# Substitutions in a minibinder against ZipA

ZipA is a cell division protein of Pseudomonadota, and the sequence used here may represent a single domain.

Target sequence: MTAQETKLLMVCGKIASGKSTLLTHLVRDHSAVLLSEDHWNATLFPGEMKTLEDYVKYSARVRQALGPHIVDLLQQGVSVALDFPANTVQNRKWLKSLFGAAGVAHELHYLSVPDEVCKERLWVRNEVGEHQFSVSKAQFDQFTKYFQPPTPDEGFNLILHDFQTV

Starting binder, 81 residues in three helices: MSERDRREAEAFVEFLRSVLDEFVSKNPGLSDRARRALYSFLDAVKSAFDRSDESVSEEALEDFQAFAAEQFVNRLRRFAR

Co-folded model of the target and the binder:
Amino acid sequence: MTAQETKLLMVCGKIASGKSTLLTHLVRDHSAVLLSEDHWNATLFPGEMKTLEDYVKYSARVRQALGPHIVDLLQQGVSVALDFPANTVQNRKWLKSLFGAAGVAHELHYLSVPDEVCKERLWVRNEVGEHQFSVSKAQFDQFTKYFQPPTPDEGFNLILHDFQTV
Amino acid sequence: MSERDRREAEAFVEFLRSVLDEFVSKNPGLSDRARRALYSFLDAVKSAFDRSDESVSEEALEDFQAFAAEQFVNRLRRFAR
């Protein structure tokens, strides 16, 4: 039986920085259970998110239901990888409460990928290797308008990735 | 959360629509079903703003915009494959 340190694994980064690919690797490497907020919302509330009030209400309910469960998993020695929003300071405060309550190690993986690399990744290439669609810098800036890079004073064990690690 | 917030929400929807219009024009092989699904997503985002009252906080508006942007991009990438 292999003893591994139990961890809460979190990722943040701009659109198309490689978060999903990294989460797949983290799940495998840590034998972690993956939880996805979007999957839970789609399963529990199909067709019910019609207003911003609905989004706020249902997101809060999912987190209220899953938060204690995540803490229980961690306390039972099960590592957890979260596909939950982590791109703003407010998003990260909730995540911090989970590993704080569980009393376990954590990793916040920050995909600090250059904007030009993210822009290249946004759109699929055709069979010839050419983009069928690309975005301008201004369009990309609009897509990433609300991204707040994590800082050391937030109290995370921050693991920095550049575009070569995904 | 205000008339300014509503103008920002309208600008966000117009931004997404301009990107979608460009995407569709550059992907003429896109099926009618895929095209309608993409525009229906934008209609749903716009409707969510239109149906919401002034009690929604600026933070909630920003969170929803980030969510919608990510959902929008993911949908484009799925149909571009």

The site on ZipA combined helices and loops. It included the stretch from M49 to V56, the hydrophobic residues I15, P85, L122 and V124, the aromatics F133, F143 and Y146, and charged groups such as K19, D38 and K145.

All structures and binding effects described here were computed, not measured. Each mutant was made from, and compared with, the reference: the best design up to that point. Substitutions were carried forward only where stated.

## S52G, V56A, L61I, R81T

Binder S52 hydrogen-bonded to target E53 and the L52 backbone. Binder V56 rested against target L52 and E53, L61 against target L52, and R81 against target V124. Predicted binding was essentially unchanged.

G52 made no lasting contact, A56 kept only target L52, I61 merely grazed it, and T81 still met target V124. Why the lost hydrogen bonds cost so little was not evident.

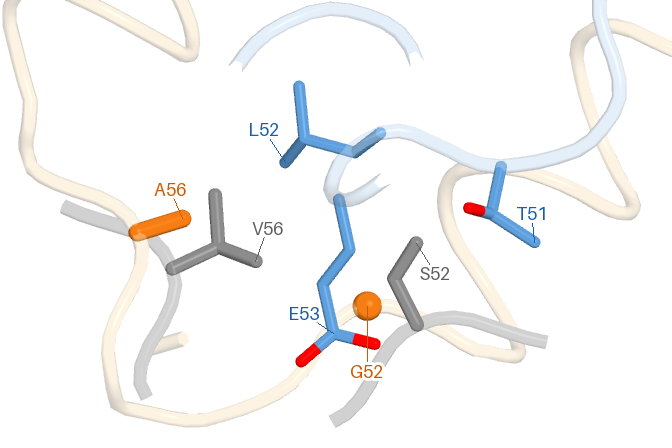
S52G and V56A beside target T51, L52 and E53, with old side chains gray, new ones orange and target residues blue. Only one of the repeated predictions is pictured each time, with dashes for its possible hydrogen bonds; the discussion ignores those that don't recur across predictions.

## E22D, A69D

Binder E22, in helix 1, lay against target F133 and hydrogen-bonded to Q139, while A69, in helix 3, brushed target I15 and F143. The pair sharply reduced predicted binding.

The mutant could not be placed reliably on the target. A carboxylate beside hydrophobic residues may have been costly at 69, and the shorter D22 may have fallen short of its partner, but neither was tested alone.

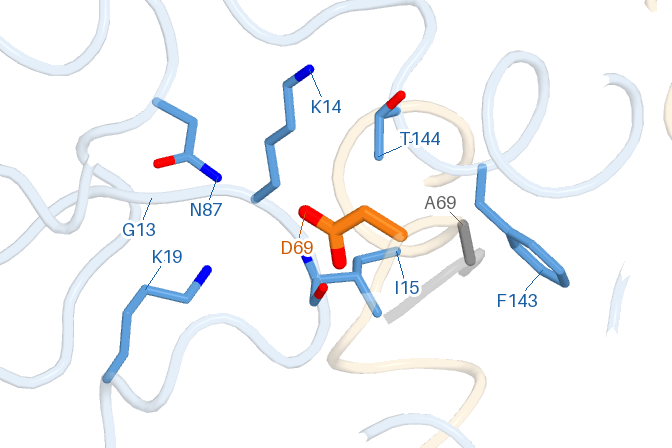
A69D, laid onto the reference pose, near target I15, K19 and F143.

## D63W, Q65M

In binder helix 3, D63 skimmed target Y55, T88 and N91, and Q65 both hydrogen-bonded to and leaned on target Y146. There was little change in predicted binding.

W63 reached target S59, and M65 stayed against target Y146 without the hydrogen bond, suggesting that this bond was dispensable.

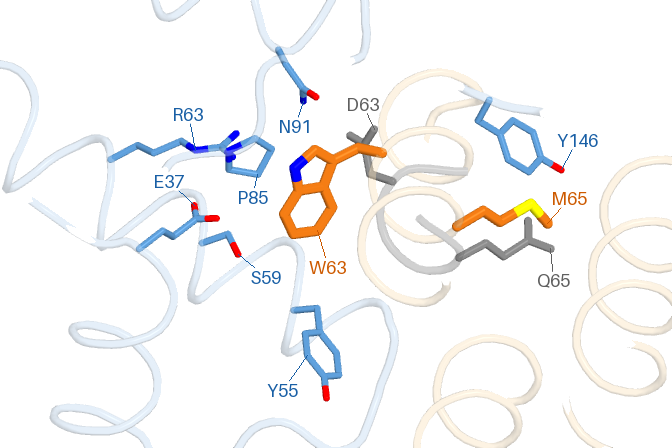
D63W and Q65M with target Y55, S59 and Y146.

## Q65M, R77L

Binder Q65 contacted target Y146. Further along helix 3, R77 hydrogen-bonded to the backbone of target R121 and L122 and lay against L122. Predicted binding improved, and this mutant became the reference.

M65 kept target Y146, and L77 settled against target L122 and F133. Binder L76 moved from target W123 to F133, which binder E22 left, and binder N27 engaged target Q132. Since Q65M had appeared in a neutral pair, hydrophobic packing by L77 was the likelier cause, though it was not isolated.

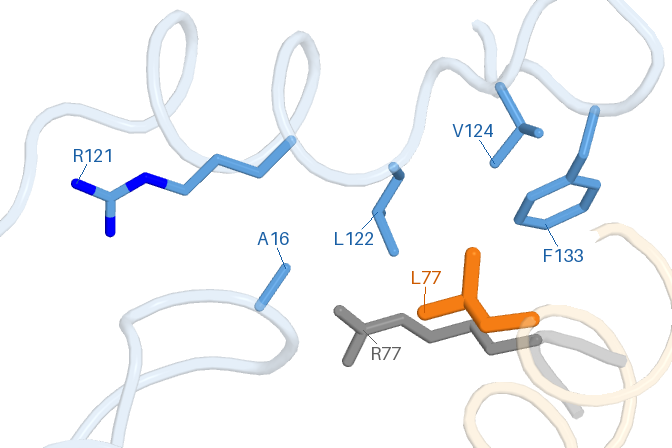
R77L with target R121, L122 and F133.

## S52T, Q71M

Binder loop residue S52 hydrogen-bonded to target E53 and the L52 backbone, and Q71 in helix 3 to target D38. These substitutions left predicted binding about the same.

T52 kept the backbone bond and lay against both target residues, whereas M71 found no regular partner. The bond to target D38 probably contributed little.

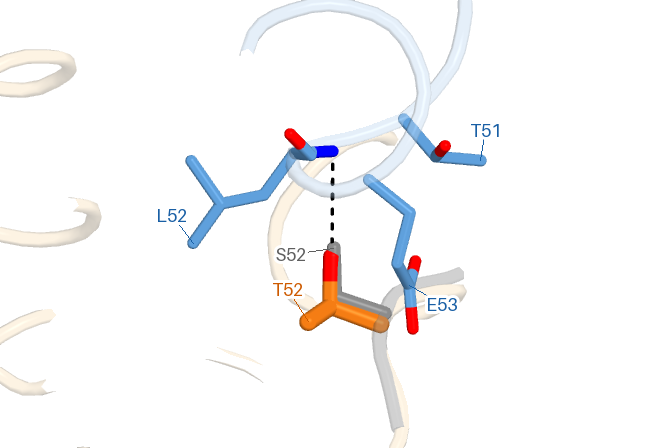
S52T next to target T51, L52 and E53.

## N27S, R51D, S52W, S55R

Binder N27 hydrogen-bonded to target Q132, and R51 lay along target K50 and T51. Binder S52 bonded to target L52 and E53, and S55 grazed target E53. Predicted binding was reduced.

S27 and R55 had no stable contacts, D51 only skimmed the target, and W52 touched target L52 without hydrogen bonding. Binder L76 also left target F133. Because an earlier mutant had tolerated losing the S52 bonds, the cost may have come from the other losses or from tryptophan's bulk.

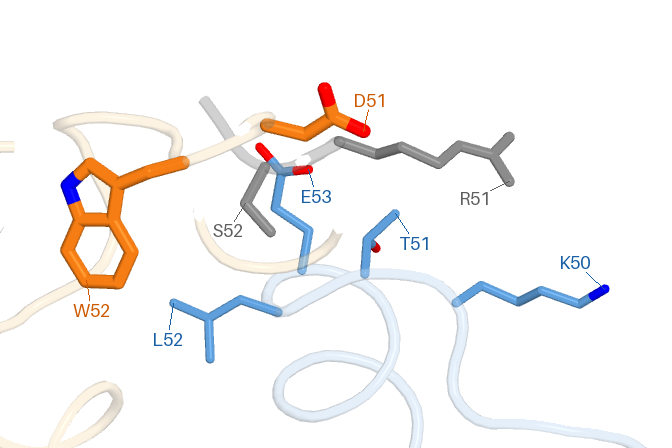
S52W and R51D along target K50, T51, L52 and E53.

## K26Y, A48H, Q71R, A80I

Binder K26 brushed target H131, Q132 and S134, and A48 met target T51 and the L52 backbone. Binder Q71 bonded to target D38, and A80 touched target V124. Predicted binding held roughly steady.

Y26 reached target F133, H48 hydrogen-bonded to the target M49 backbone, R71 formed a salt bridge with target D38, and I80 added target L122. These gains may have been offset, as binder N27 lost contacts with target Q132 and binder L76 with target F133.

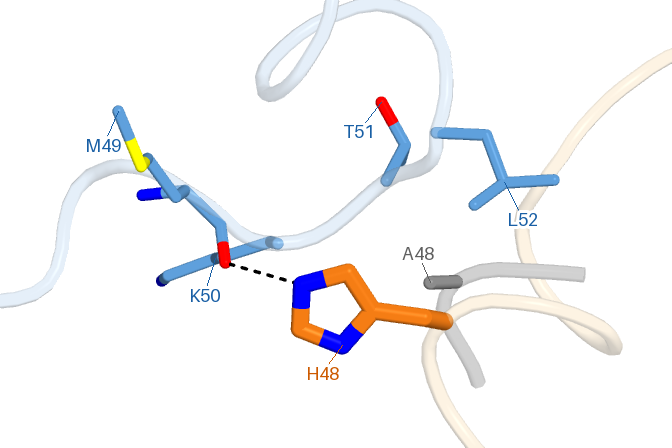
A48H beside target M49, K50, T51 and L52.

## E62I, F64W

In binder helix 3, E62 lay against target Y146, and F64 against target L52 and Y55. Together the substitutions improved predicted binding, and both were carried forward.

I62 kept target Y146 and W64 kept target L52, while binder Q71 lost its bond to target D38. Isoleucine plausibly suited an aromatic neighbour better than glutamate did, and tryptophan offered a broader nonpolar face, but their contributions could not be separated.

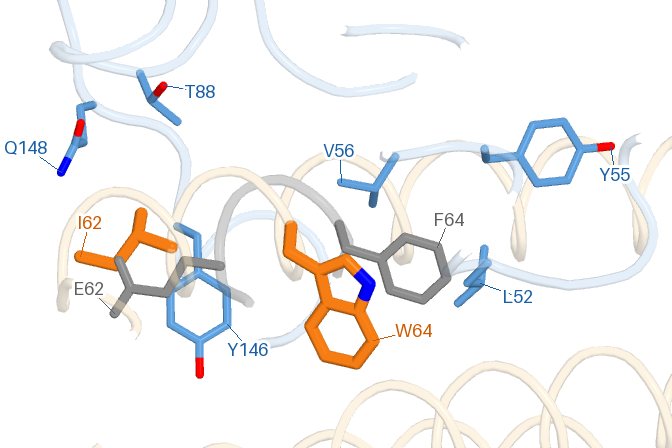
F64W and E62I with target L52, Y55 and Y146.

## E8G, F72Y

Binder E8, in helix 1, formed a salt bridge with target K145 and a hydrogen bond with Y146. Binder F72 sat against target F143. Predicted binding was greatly reduced.

G8 lost both partners, while Y72 still met target F143. Removing the polar anchor was a likely cause, although glycine can also destabilize a helix, and the added hydroxyl may have fitted poorly.

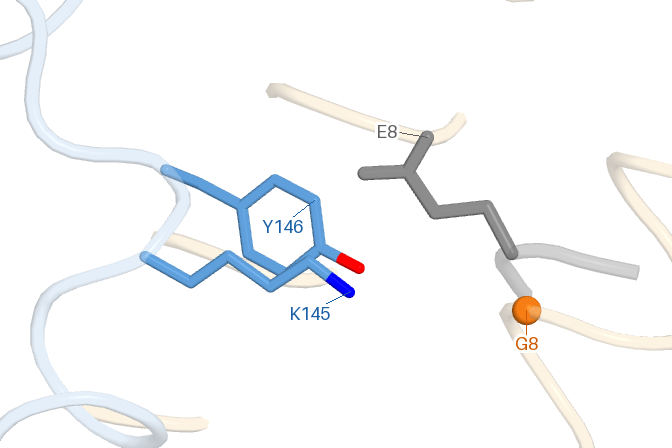
E8G opposite target K145 and Y146.

## A44Y, D63A, F67V, F79I

Binder D63 hydrogen-bonded to target T88, while A44 in helix 2 and F67 and F79 in helix 3 had no persistent target contact. This mutant showed improved predicted binding and became the reference.

Y44 hydrogen-bonded to the target M49 backbone, V67 met target P85, and binder A48 regained a backbone bond with target L52. A63 only grazed the target, and I79 stayed clear. The new contacts may have outweighed the lost bond, though no single substitution could be credited.

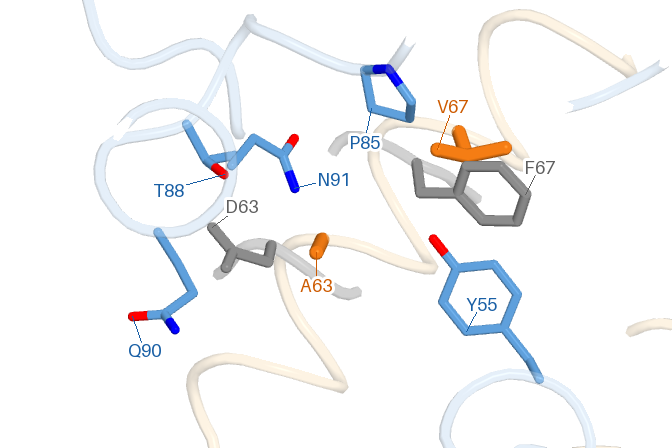
D63A and F67V near target P85, T88 and N91.

## F12W, R35K

Binder F12, in helix 1, rested on target Y146, and R35, in helix 2, had no regular target partner. The substitutions reduced predicted binding.

Neither new residue held a target contact, and binder L61 lost target L52. The larger ring at 12 may not have fitted where phenylalanine had.

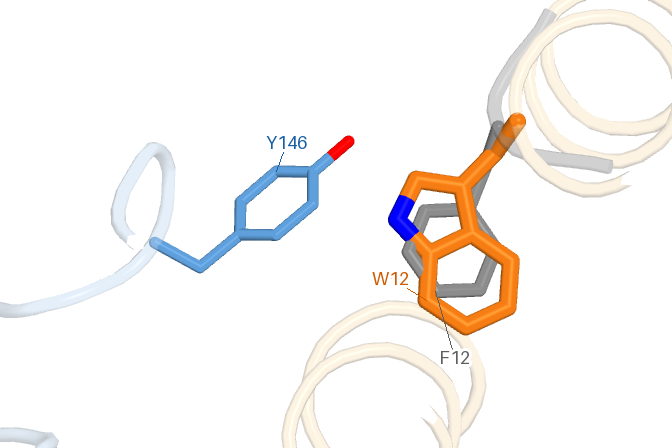
F12W beside target Y146.

## F12W, L76F

Binder F12 touched target Y146, and L76, late in helix 3, touched target F133. A large reduction in predicted binding followed.

W12 shifted to target Q142 and F143, and F76 stayed on F133. Binder N27, E59 and L61 all lost contacts, suggesting that the two bulkier side chains altered how the binder sat.

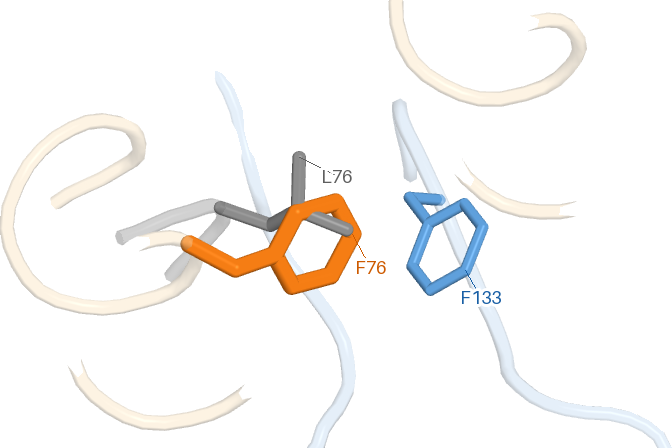
L76F beside target F133.

## S47T, L61F

Binder S47, in helix 2, lightly touched target K50, and L61 lay against target L52. Predicted binding was reduced.

T47 behaved like serine, but F61 only skimmed target L52 and Y146. Binder F12 lost target Y146, and binder A48 lost its backbone bond. A rigid ring probably fitted this position less well than leucine.

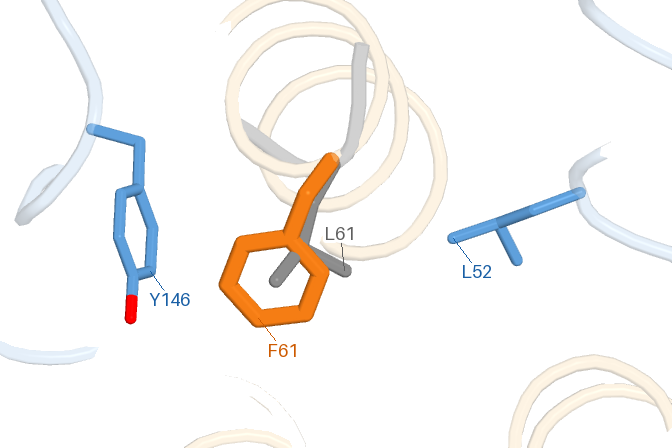
L61F with target L52 and Y146.

## E8A, N27Q, I62V, V67I

Binder E8 engaged target K145 and Y146, and N27 met target H131 and the Q132 backbone. Binder I62 touched target Y146, and V67 target P85. This combination strongly reduced predicted binding.

A8 lost its contacts and Q27 merely brushed target V124 and F133, while V62 and I67 kept their partners. A second large loss on replacing E8, now with helix-friendly alanine, pointed to its polar contacts, although neither mutant isolated them.

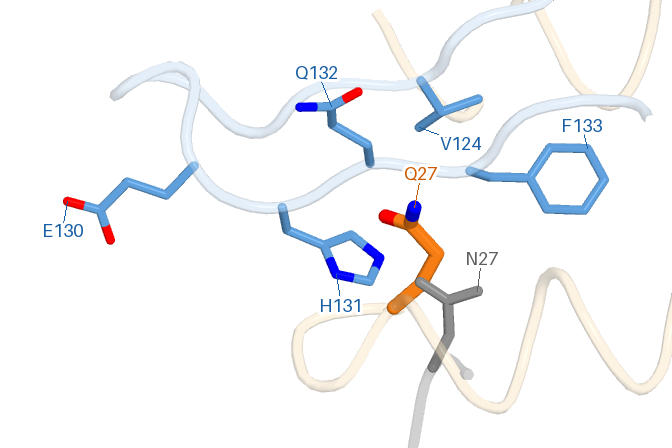
N27Q near target V124, H131, Q132 and F133.

## F23M, R51M, E59T, L61I

Binder F23, R51, E59 and L61 lay against target F133, T51, Q90 and L52, respectively. Predicted binding was much reduced.

Each new residue kept the same partner, so the direct contacts did not explain the result. Elsewhere, binder N27 lost its bond to target Q132 and binder L77 left target F133, hinting at a disturbed fit around that loop.

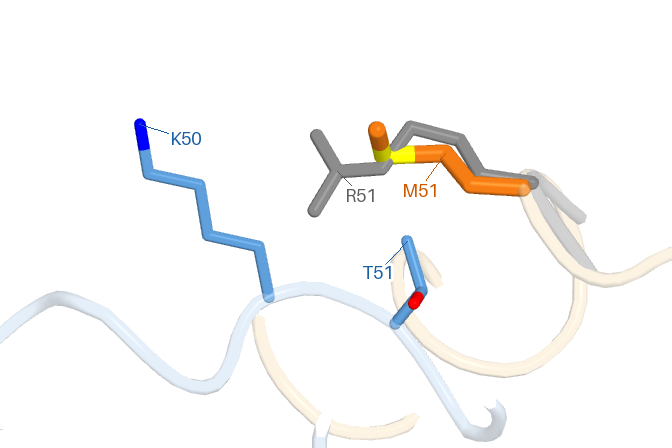
R51M beside target K50 and T51.

## A60V, L76F

In binder helix 3, A60 grazed target V56 and L76 rested on target F133. The mutant had reduced predicted binding.

V60 made no lasting contact, and F76 kept target F133. Binder S52, V56 and L61 lost contacts with target L52 or E53. As in the other L76F mutant, extra bulk may have shifted the interface.

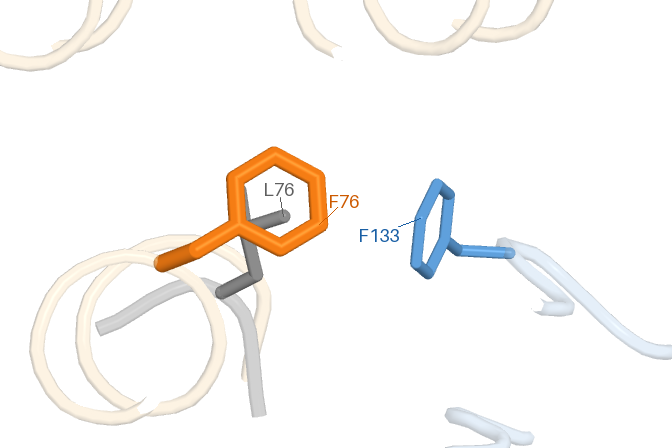
L76F with target F133.

## F72I, V73I, L77E, A80L

Near the end of binder helix 3, F72 touched target F143, and V73 target I15 and F143. Binder L77 met target L122 and F133, and A80 target V124. Predicted binding was sharply reduced.

I72 and I73 kept their partners, L80 moved to target Q132, and E77 retained only a glancing contact with target L122. Placing a charge against this hydrophobic patch was a plausible cause, though the other substitutions may have contributed.

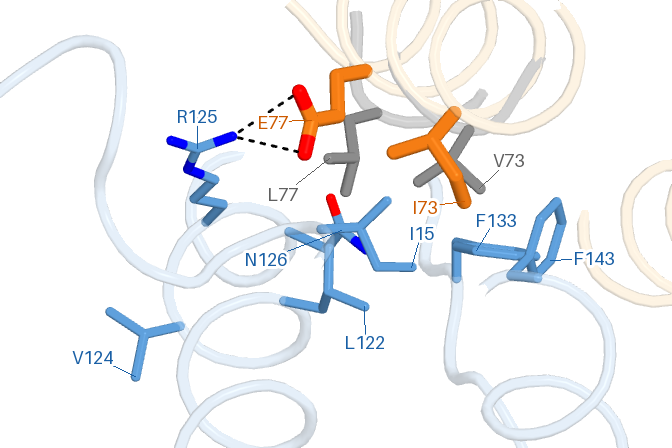
V73I and L77E among target I15, L122, F133 and F143.

## A44Y, E62I, D63A, F64W, Q65M, F67V, R77L, F79I: the final design

The best design carried these eight substitutions. Its predicted binding was greatly improved over the start, and its interface was modelled with confidence.

Final sequence: MSERDRREAEAFVEFLRSVLDEFVSKNPGLSDRARRALYSFLDYVKSAFDRSDESVSEEALIAWMAVAAEQFVNRLLRIAR

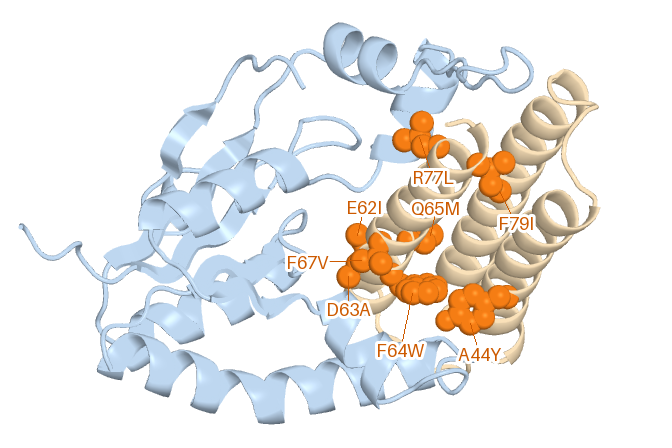
The final complex, with the target pale blue, the binder pale orange and side chains that differ from the start as orange spheres.

The predictions favored a largely hydrophobic face on binder helix 3: I62 and M65 on target Y146, L61 and W64 on target L52, V67 on target P85, F72 and V73 on target F143, and leucines at 76 and 77 on target F133. From helix 1, binder F12, F15 and F23 met the target's Y146, F143 and F133, respectively.

Around this core, they favored glutamate at binder position 8 for target K145 and Y146, and hydrogen bonds to the target backbone from N27 and Y44. Binder E22 and E70 kept polar links to target Q139 and K19, while binder positions 52 and 71 tolerated some variety.

They disfavored mutants that removed E8, put acidic residues at binder position 69 or 77, or introduced larger aromatics at 12, 61 or 76. Every mutant combined substitutions, so these preferences for individual positions remained inferences.